# Fitting a nanobody to an acidic, greasy patch on a DUF4160 protein

The target was a bacterial DUF4160 domain-containing protein, and the binder was a nanobody. The site posed a mixed chemical problem. Its helices and loops displayed many acids (E62, E65, D67, E78, E82, E103), which invite positive charge and hydrogen bonds. Threaded among them were nonpolar and aromatic residues (L61, M63, Y73, A74, F75, A77), which offer little to a charged group. A binder had to decide, position by position, which of the two surfaces to address.

The starting nanobody leaned towards charge. R54, R55 and R57 in CDR2 and K99 and R102 in CDR3 all faced acids, while I33 in CDR1 sat against L61, A77 and Q81. Each mutant below was compared with the parent, the best design up to that point. Nothing here was measured: both the complexes and the judgements of binding came from computed structures and the scores given to their interfaces. Residues are numbered sequentially along each chain.

Target sequence: MRIINIHSPDIKQYQEFYTMPIIARFYGIIIKMFFIQSEHQPPHFHAIYGEYNAIFAIESLEMIEGDLPKRAYAFIAEWAQEHQQELLDMWNTQEFKQLPGLE

Starting nanobody: QVQLVESGGGLVQPRGSLRLSCAASGFTISDYIVSWYRQAPGKEREMVSTISPRRGRTNYSDSVKGRFTISRDNAKNTVYLHMNSLKPEDTAVYYCNAKYYRGSPWGQGTQVTVSS

This is the structural model for those sequences.
């Protein structure tokens, strides 16, 4: 396996991908929002729980990619419903803010 | 194998009341977002009301606020829509939907007709 050269012209792209902000944390779940350059992707957020990774559409609140244990899904759905407008606003304005976790 | 079954629709006079039921089987309804939608002829399906998992926080479209109430009975695994002060514009097929983690099941719908 070759070691990646850190002087490659793609270093900025790697840094943006790995440094995307955490929007919320609760019950071992991490919520992130990525502004990756897919201009046709609907507003979405990522939910990370241990080794599980899932993508939720903000407008429908449906899990559109990935998988999660049933309990983690239920917590994320409750949280996302409560914060749906804030998530949409954040996506549309490109201004990241931390949101409260689920009580 | 998961299912939602709506019931309780019918013909009602203006200013009347009706209660719709959304009975779930194959899953615990309180673990998921459950919503009532409606679709009138020639119109798009629109959200009416929603209830959150766990604590049951509710939300309503502006057109039904103050007239409709969503509730959940966990022992019966059922979500209700209590409709009061009904108007002709409430005439629609009403659908129940759950955001289940392996799909989003819909019921078959129940017709509500408010006639003058």
């Amino acid at each position: 396996m070759r070691i990646i050269n850190i002087h490659s012209p793609d270093i900025k792209q790697y840094q943006e991908f790995y440094t995307m902000p955490i929007i919320a944390r609760f019950y071992g779940i991490i919520i992130k929002m990525f502004f990756i350059q897919s201009e046709h992707q609907p507003p979405h957020f990522h939910a990370i729980y241990g080794e599980y990774n899932a993508i939720f559409a903000i407008e429908s609140l449906e899990m559109i990619e990935g998988d999660l244990p049933k309990r983690a899904y239920a917590f994320i759905a409750e949280w996302a419903q409560e914060h749906q407008q804030e998530l949409l606003d954040m996506w549309n304005t490109q201004e990241f803010k931390q949101l409260p976790g689920l009580e | 194998q998961v299912q939602l079954v709506e019931s309780g629709g019918g013909l009602v006079q203006p200013r009347g009341s009706l209660r719709l039921s959304c009975a779930a089987s194959g899953f615990t309804i309180s673990d998921y977002i459950v919503s009532w939608y409606r679709q009138a002829p020639g119109k798009e399906r629109e959200m009416v009301s929603t209830i959150s998992p766990r604590r049951g926080r509710t939300n309503y479209s502006d057109s039904v606020k103050g007239r409709f109430t969503i509730s959940r009975d966990n022992a019966k695994n059922t979500v209700y829509l209590h409709m009061n002060s009904l108007k002709p514009e409430d005439t629609a097929v009403y659908y129940c939907n759950a955001k289940y983690y392996r799909g989003s099941p819909w019921g078959q719908g129940t017709q509500v007709t408010v006639s003058s």

## 1. Mutant R54L

R54, in CDR2, lay against the target's F75 and E78, formed a salt bridge with E78, and used its side chain to hydrogen-bond the backbone of E103. The replacement was leucine. With R54L swapped in, the nanobody was predicted to end up a stronger binder, so it became the parent. L54 rested on A74 and F75, and its backbone hydrogen-bonded E78. Neighbouring R55 lost salt bridges to E78 and E82. The likely reason is that a nonpolar side chain suited the nonpolar A74 and F75 better than a charged one.

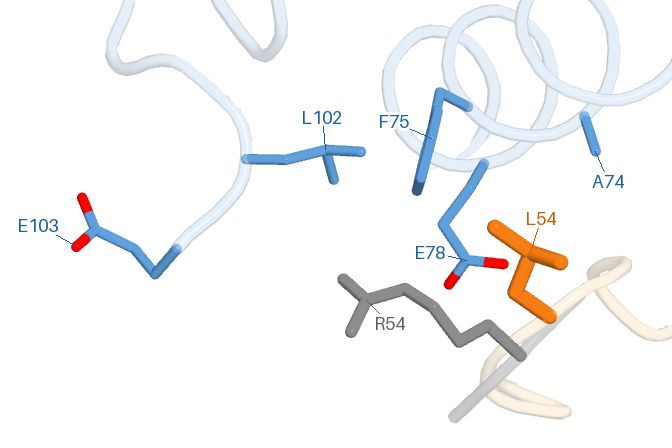
R54L with target residues A74, F75, E78, L102 and E103; the old side chain is gray, the new one orange and the target's residues blue. Each close-up shows one of several predicted models, with close polar atoms joined by dashes; the discussion ignores those that don't recur across predictions.

## 2. Mutant Y32V

Y32, in CDR1, packed against the target's Y73. The replacement was the much smaller valine. Assuming the nanobody acquired Y32V, the complex was predicted to be more stable, and the replacement was carried forward. V32 itself hardly met Y73, but elsewhere K99 regained its contact and salt bridge with E62, and Y101 settled on K70. Y100 lost its contacts with M63 and Y73. Perhaps the smaller side chain left its neighbours more room.

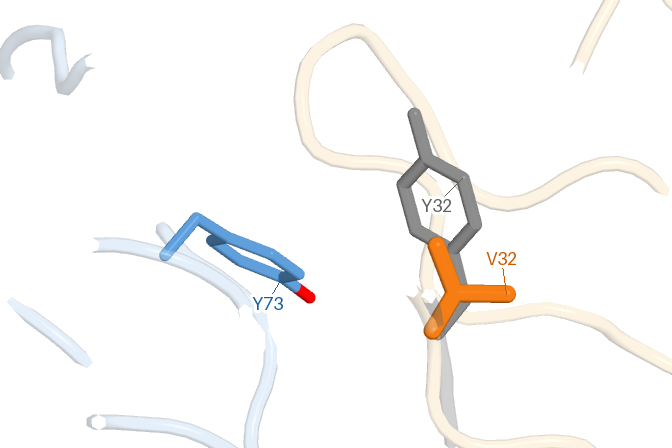
Y32V beside target residue Y73.

## 3. Mutant S52V

S52, in CDR2, hydrogen-bonded the target's E78 and, through its backbone, Q81. The replacement was valine. Once the nanobody underwent S52V, its complex was predicted to form far less readily, and the parent stayed as it was. The model could not place V52 with any confidence, so there are no new contacts to read. A plausible reason is that valine has no hydroxyl with which to replace the bond to E78.

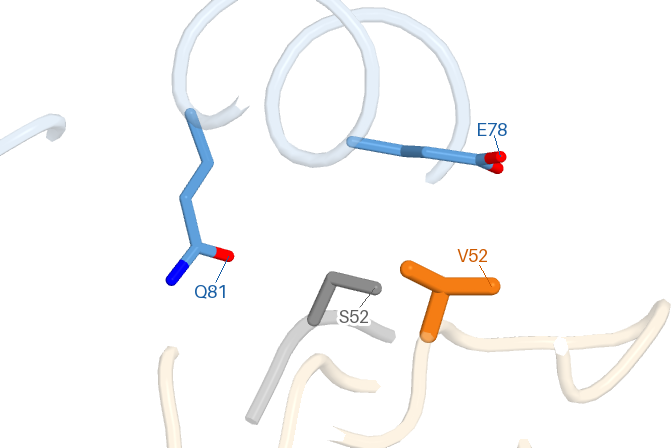
S52V with target residues E78 and Q81.

## 4. Mutant S52T

The same S52, with the same bonds to E78 and Q81, was given threonine, which keeps the hydroxyl and adds a methyl group. As a result of S52T, predicted affinity was neither gained nor lost to any clear degree, and the parent was kept. T52 held the hydrogen bond to E78 and also packed against E78 and Q81. Against that, I33 and T50 lost contacts with Q81, and R57 lost its salt bridge with E78. These gains and losses may have cancelled.

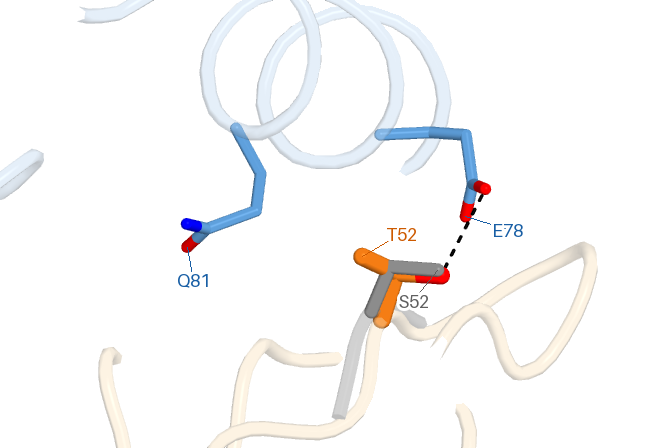
S52T with target residues E78 and Q81.

## 5. Mutant I33Y, Y100M

This mutant had two replacements. I33, in CDR1, packed against the target's L61, A77 and Q81; Y100, in CDR3, only grazed Y73. With I33Y and Y100M swapped in together, the nanobody was predicted to end up a much weaker binder, and neither was kept. Neither new side chain could be placed reliably. Tyrosine is bulkier and more polar than isoleucine, which may have disturbed the contact with L61 and A77, but the pair cannot be untangled here.

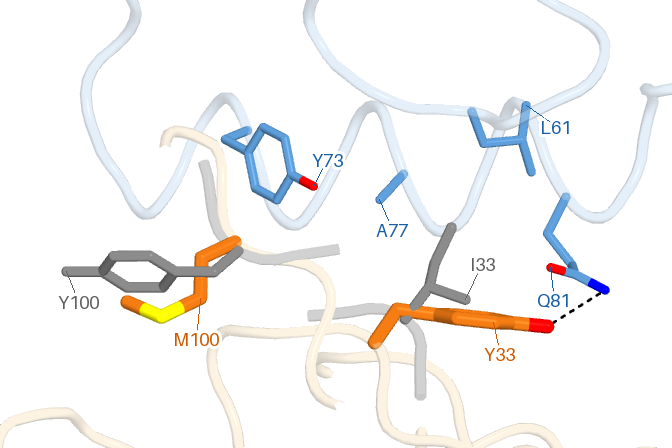
I33Y and Y100M with target residues L61, Y73, A77 and Q81.

## 6. Mutant I29L

I29, in CDR1, had no steady contact with the target. Its replacement, leucine, is of similar size and equally nonpolar. Assuming the nanobody acquired I29L, the complex was predicted to be about as stable as before, so the parent did not change. L29 made no steady contact either. Y101 gained M63 while R57 lost its salt bridge with E78. A conservative swap away from the interface would be expected to matter little.

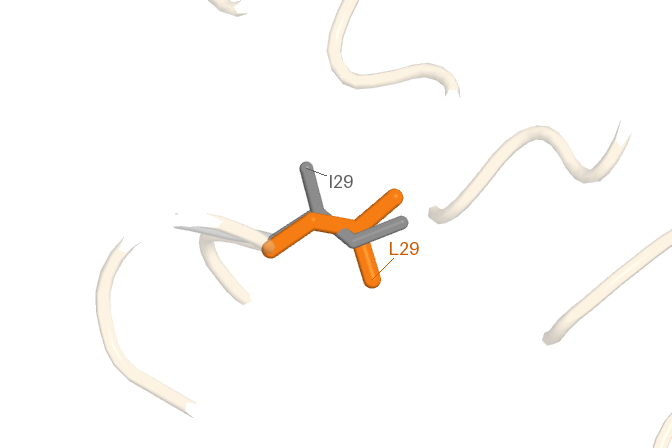
I29L, with no target residue close enough to be drawn.

## 7. Mutant R57V

R57, in CDR2, formed salt bridges with the target's E78 and E82. The replacement, valine, carries no charge. Once the nanobody underwent R57V, its complex was predicted to form about as readily, and the parent was retained. V57 merely brushed E78, and the backbone bond from S52 to Q81 disappeared too. The salt bridges probably contributed little overall, perhaps because pairing charges also means stripping water from them.

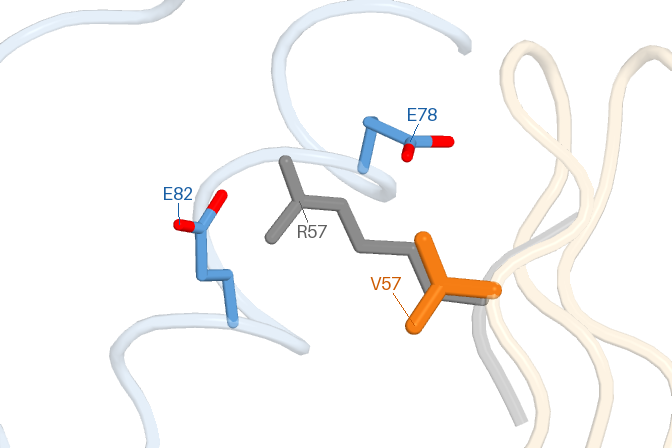
R57V with target residues E78 and E82.

## 8. Mutant G56P

G56, in CDR2, came only marginally close to the target's E78. The replacement was proline, which stiffens the backbone. As a result of G56P, predicted affinity was essentially neither gained nor lost, and the parent stood. P56 came no closer to E78. Nearby, P53 reached A74 and R57 packed against E82, but R57 gave up its salt bridge with E78. These small exchanges plausibly balanced out.

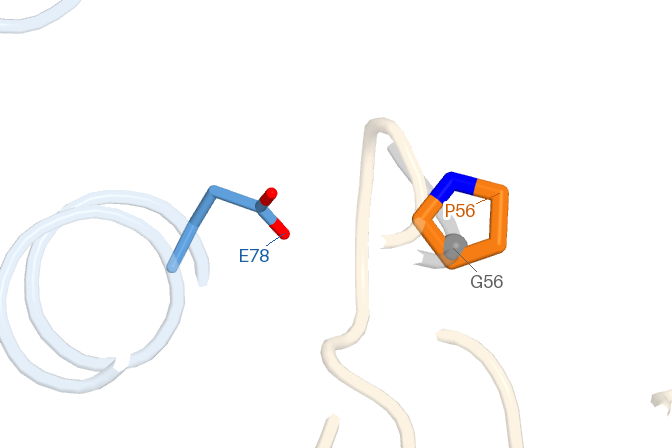
G56P with target residue E78.

## 9. Mutant L54W

L54 packed against the target's A74 and F75, with its backbone bonded to E78. The replacement was tryptophan, also nonpolar but far larger. With L54W swapped in, the nanobody was predicted to end up a weaker binder, and leucine stayed. W54 spread over Y27, F75, E78 and L102 and kept the backbone bond, yet contact with A74 was lost, as was S52's backbone bond to Q81. More contact did not help; the ring system was probably too large for this spot.

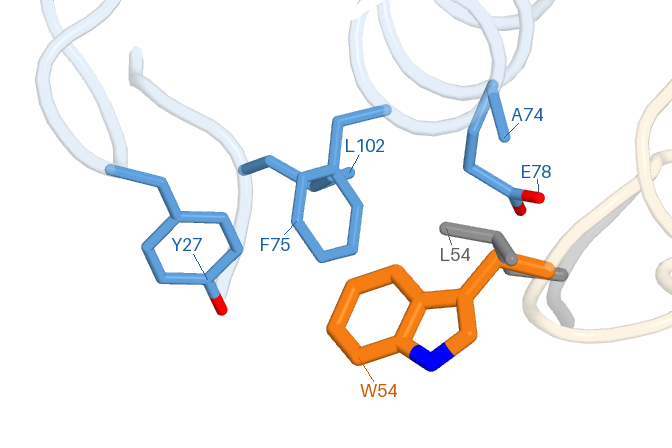
L54W with target residues Y27, A74, F75, E78 and L102.

## 10. Mutant L54R, K99R

Two replacements came together. L54 held the contacts just described; K99, in CDR3, packed against and salt-bridged the target's E62, with a backbone bond to Y73. Assuming the nanobody acquired both L54R and K99R, the complex was predicted to be far less stable, and neither was kept. R54 regained a salt bridge with E78, but S52 and R55 lost their bonds there. R99 left E62, its side chain bonding the backbone of S60 instead. Losing the E62 pairing may have hurt, though the two replacements' shares are unknown.

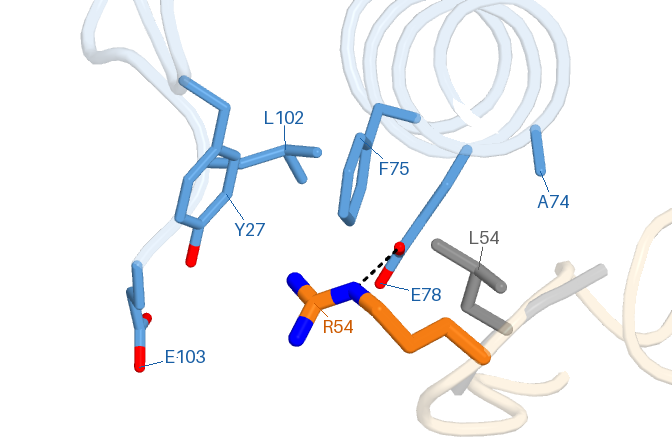
L54R with target residues Y27, A74, F75, E78, L102 and E103.

## 11. Mutant S52T, G103T

S52T returned, now alongside G103T. S52 bonded E78 and Q81 as before; G103, in CDR3, had no steady contact with the target. Once the nanobody underwent both replacements, its complex was predicted to form more readily, and both were carried into a new parent. T52 kept its bond to E78 and packed against E78 and Q81. T103 still touched nothing steadily, while D31 reached K70, P53 reached A74 and Y101 moved from K70 to M63. S52T alone had made no clear difference, so G103T, or the combination, seems to have mattered; the contacts do not show how.

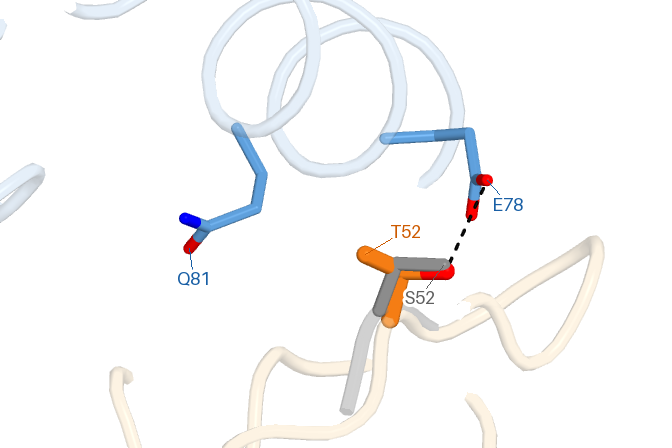
S52T with target residues E78 and Q81.

## 12. Mutant I29L, R57S

I29 had no steady contact with the target, and R57 now salt-bridged only E82. The replacements were leucine and serine. As a result of I29L and R57S, predicted affinity was neither gained nor lost to any clear degree, and the parent was unchanged. L29 remained out of contact and S57 just grazed E78. The lost salt bridge again seems to have been worth little.

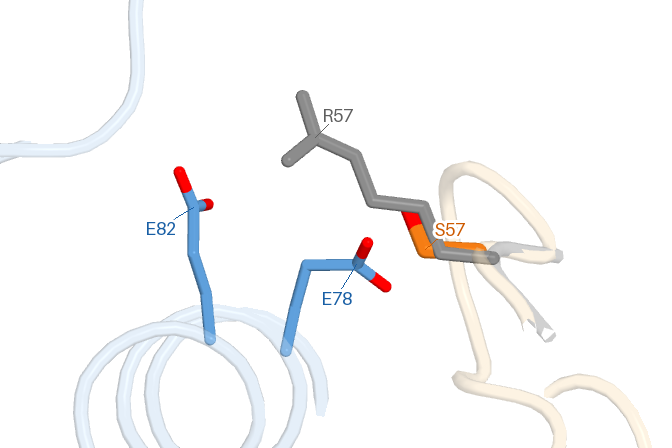
R57S with target residues E78 and E82.

## 13. Mutant V32Y

V32 hardly met the target's Y73. This replacement restored the original tyrosine. With V32Y swapped in, the nanobody was predicted to end up a much weaker binder, and valine was retained. Y32 made only slight contact with K70 and Y73, while P53 lost E78, Y101 lost Y73 and R102 lost M63. The larger side chain probably crowded its neighbours out of better contacts.

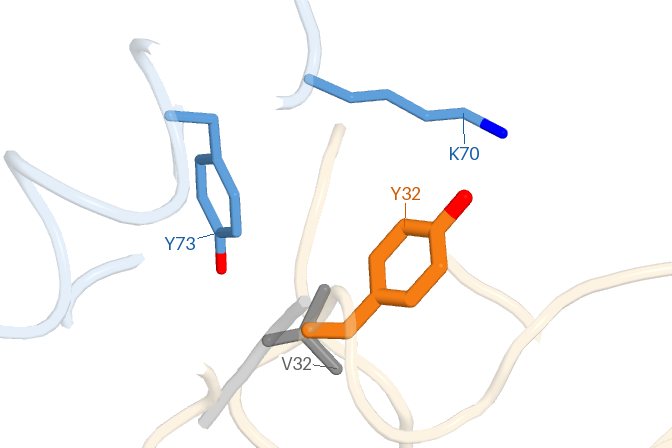
V32Y with target residues K70 and Y73.

## 14. Mutant K99F, Y100W

K99 packed against and salt-bridged the target's E62 and bonded Y73 through its backbone; Y100 barely met Y73. Both received large aromatic replacements. Assuming the nanobody acquired K99F and Y100W, the complex was predicted to be far less stable, and both were dropped. Neither new side chain had a reliable position. Phenylalanine cannot pair its charge with E62, a likely part of the loss, but Y100W was not tested separately.

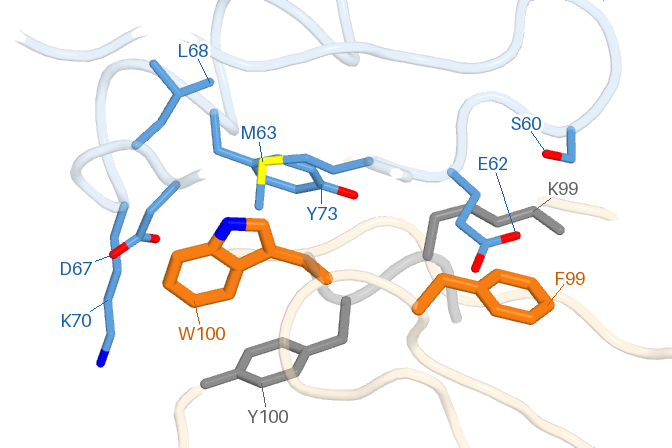
K99F and Y100W with target residues S60, E62, M63, D67, L68, K70 and Y73.

## 15. Mutant R57S

Here R57, salt-bridged to the target's E82, was replaced by serine on its own. Once the nanobody underwent R57S, its complex was predicted to form about as readily, and the parent stayed. S57 only skimmed E78. As with valine, removing the charge changed little, which suggests that this exposed pairing was dispensable.

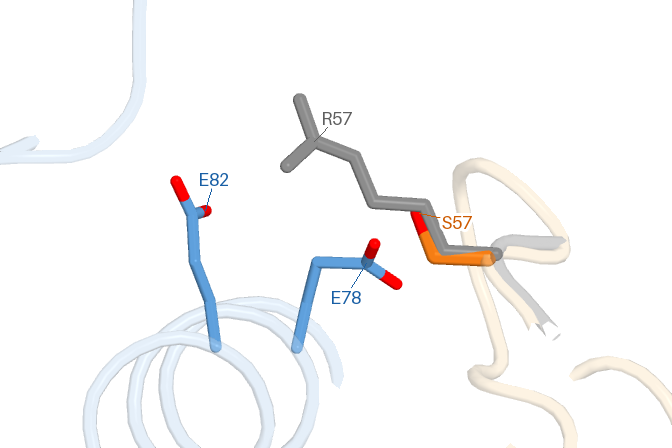
R57S with target residues E78 and E82.

## 16. Mutant I33S

I33 packed against the target's L61 and A77. The replacement was serine, small and polar. As a result of I33S, much of the predicted affinity was lost, and isoleucine stayed. S33 gained a hydrogen bond to Q81, but D31 lost K70 and K99 lost its salt bridge with E62. One new polar bond probably could not repay the lost nonpolar contact.

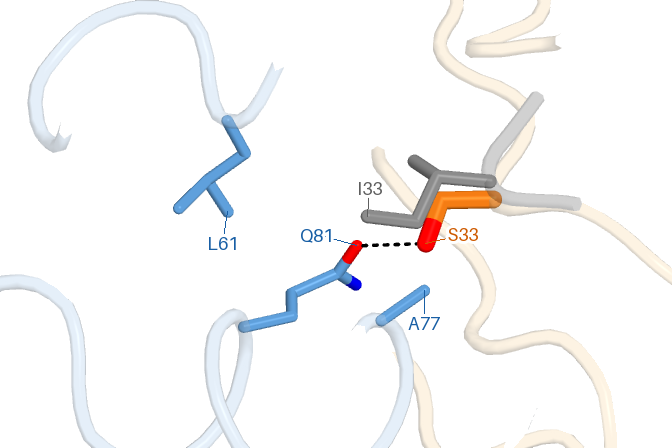
I33S with target residues L61, A77 and Q81.

## The final design

The best design carried Y32V, S52T, R54L and G103T, and was predicted to bind far better than the start. Its interface was modelled with confidence.

Final nanobody: QVQLVESGGGLVQPRGSLRLSCAASGFTISDVIVSWYRQAPGKEREMVSTITPLRGRTNYSDSVKGRFTISRDNAKNTVYLHMNSLKPEDTAVYYCNAKYYRTSPWGQGTQVTVSS

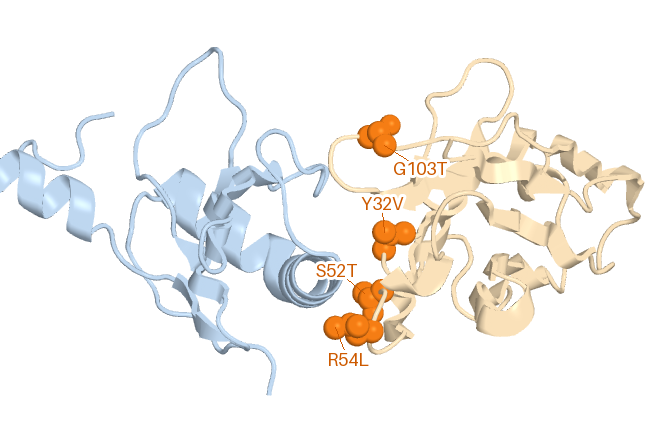
The whole final complex, with the target pale blue, the binder pale orange and the side chains that differ from the start shown as orange spheres.

## What this target wants from a binder

The predictions favored a nonpolar core with a few well-placed polar contacts around it. Position 33 wanted isoleucine against L61 and A77: serine was much worse, and tyrosine failed too, though only in a pair. Position 54 wanted a mid-sized nonpolar side chain on A74 and F75. Arginine was the weaker choice at the start, and tryptophan overshot.

Position 52 wanted a hydroxyl facing E78. Serine and threonine both served, while valine did not. Position 99 appeared to want lysine, paired with E62; arginine and phenylalanine accompanied large losses, but each came with a second replacement. Position 32 wanted something small, since valine beat tyrosine in both directions.

Charge was not valuable everywhere. R57 could become valine or serine at little predicted cost, despite its acidic neighbours. Threonine at 103 was favored only together with S52T, and its role remains unexplained. The things to avoid were bulk at 32 and 54, a polar side chain at 33, and the assumption that every acid on this target needs a salt bridge.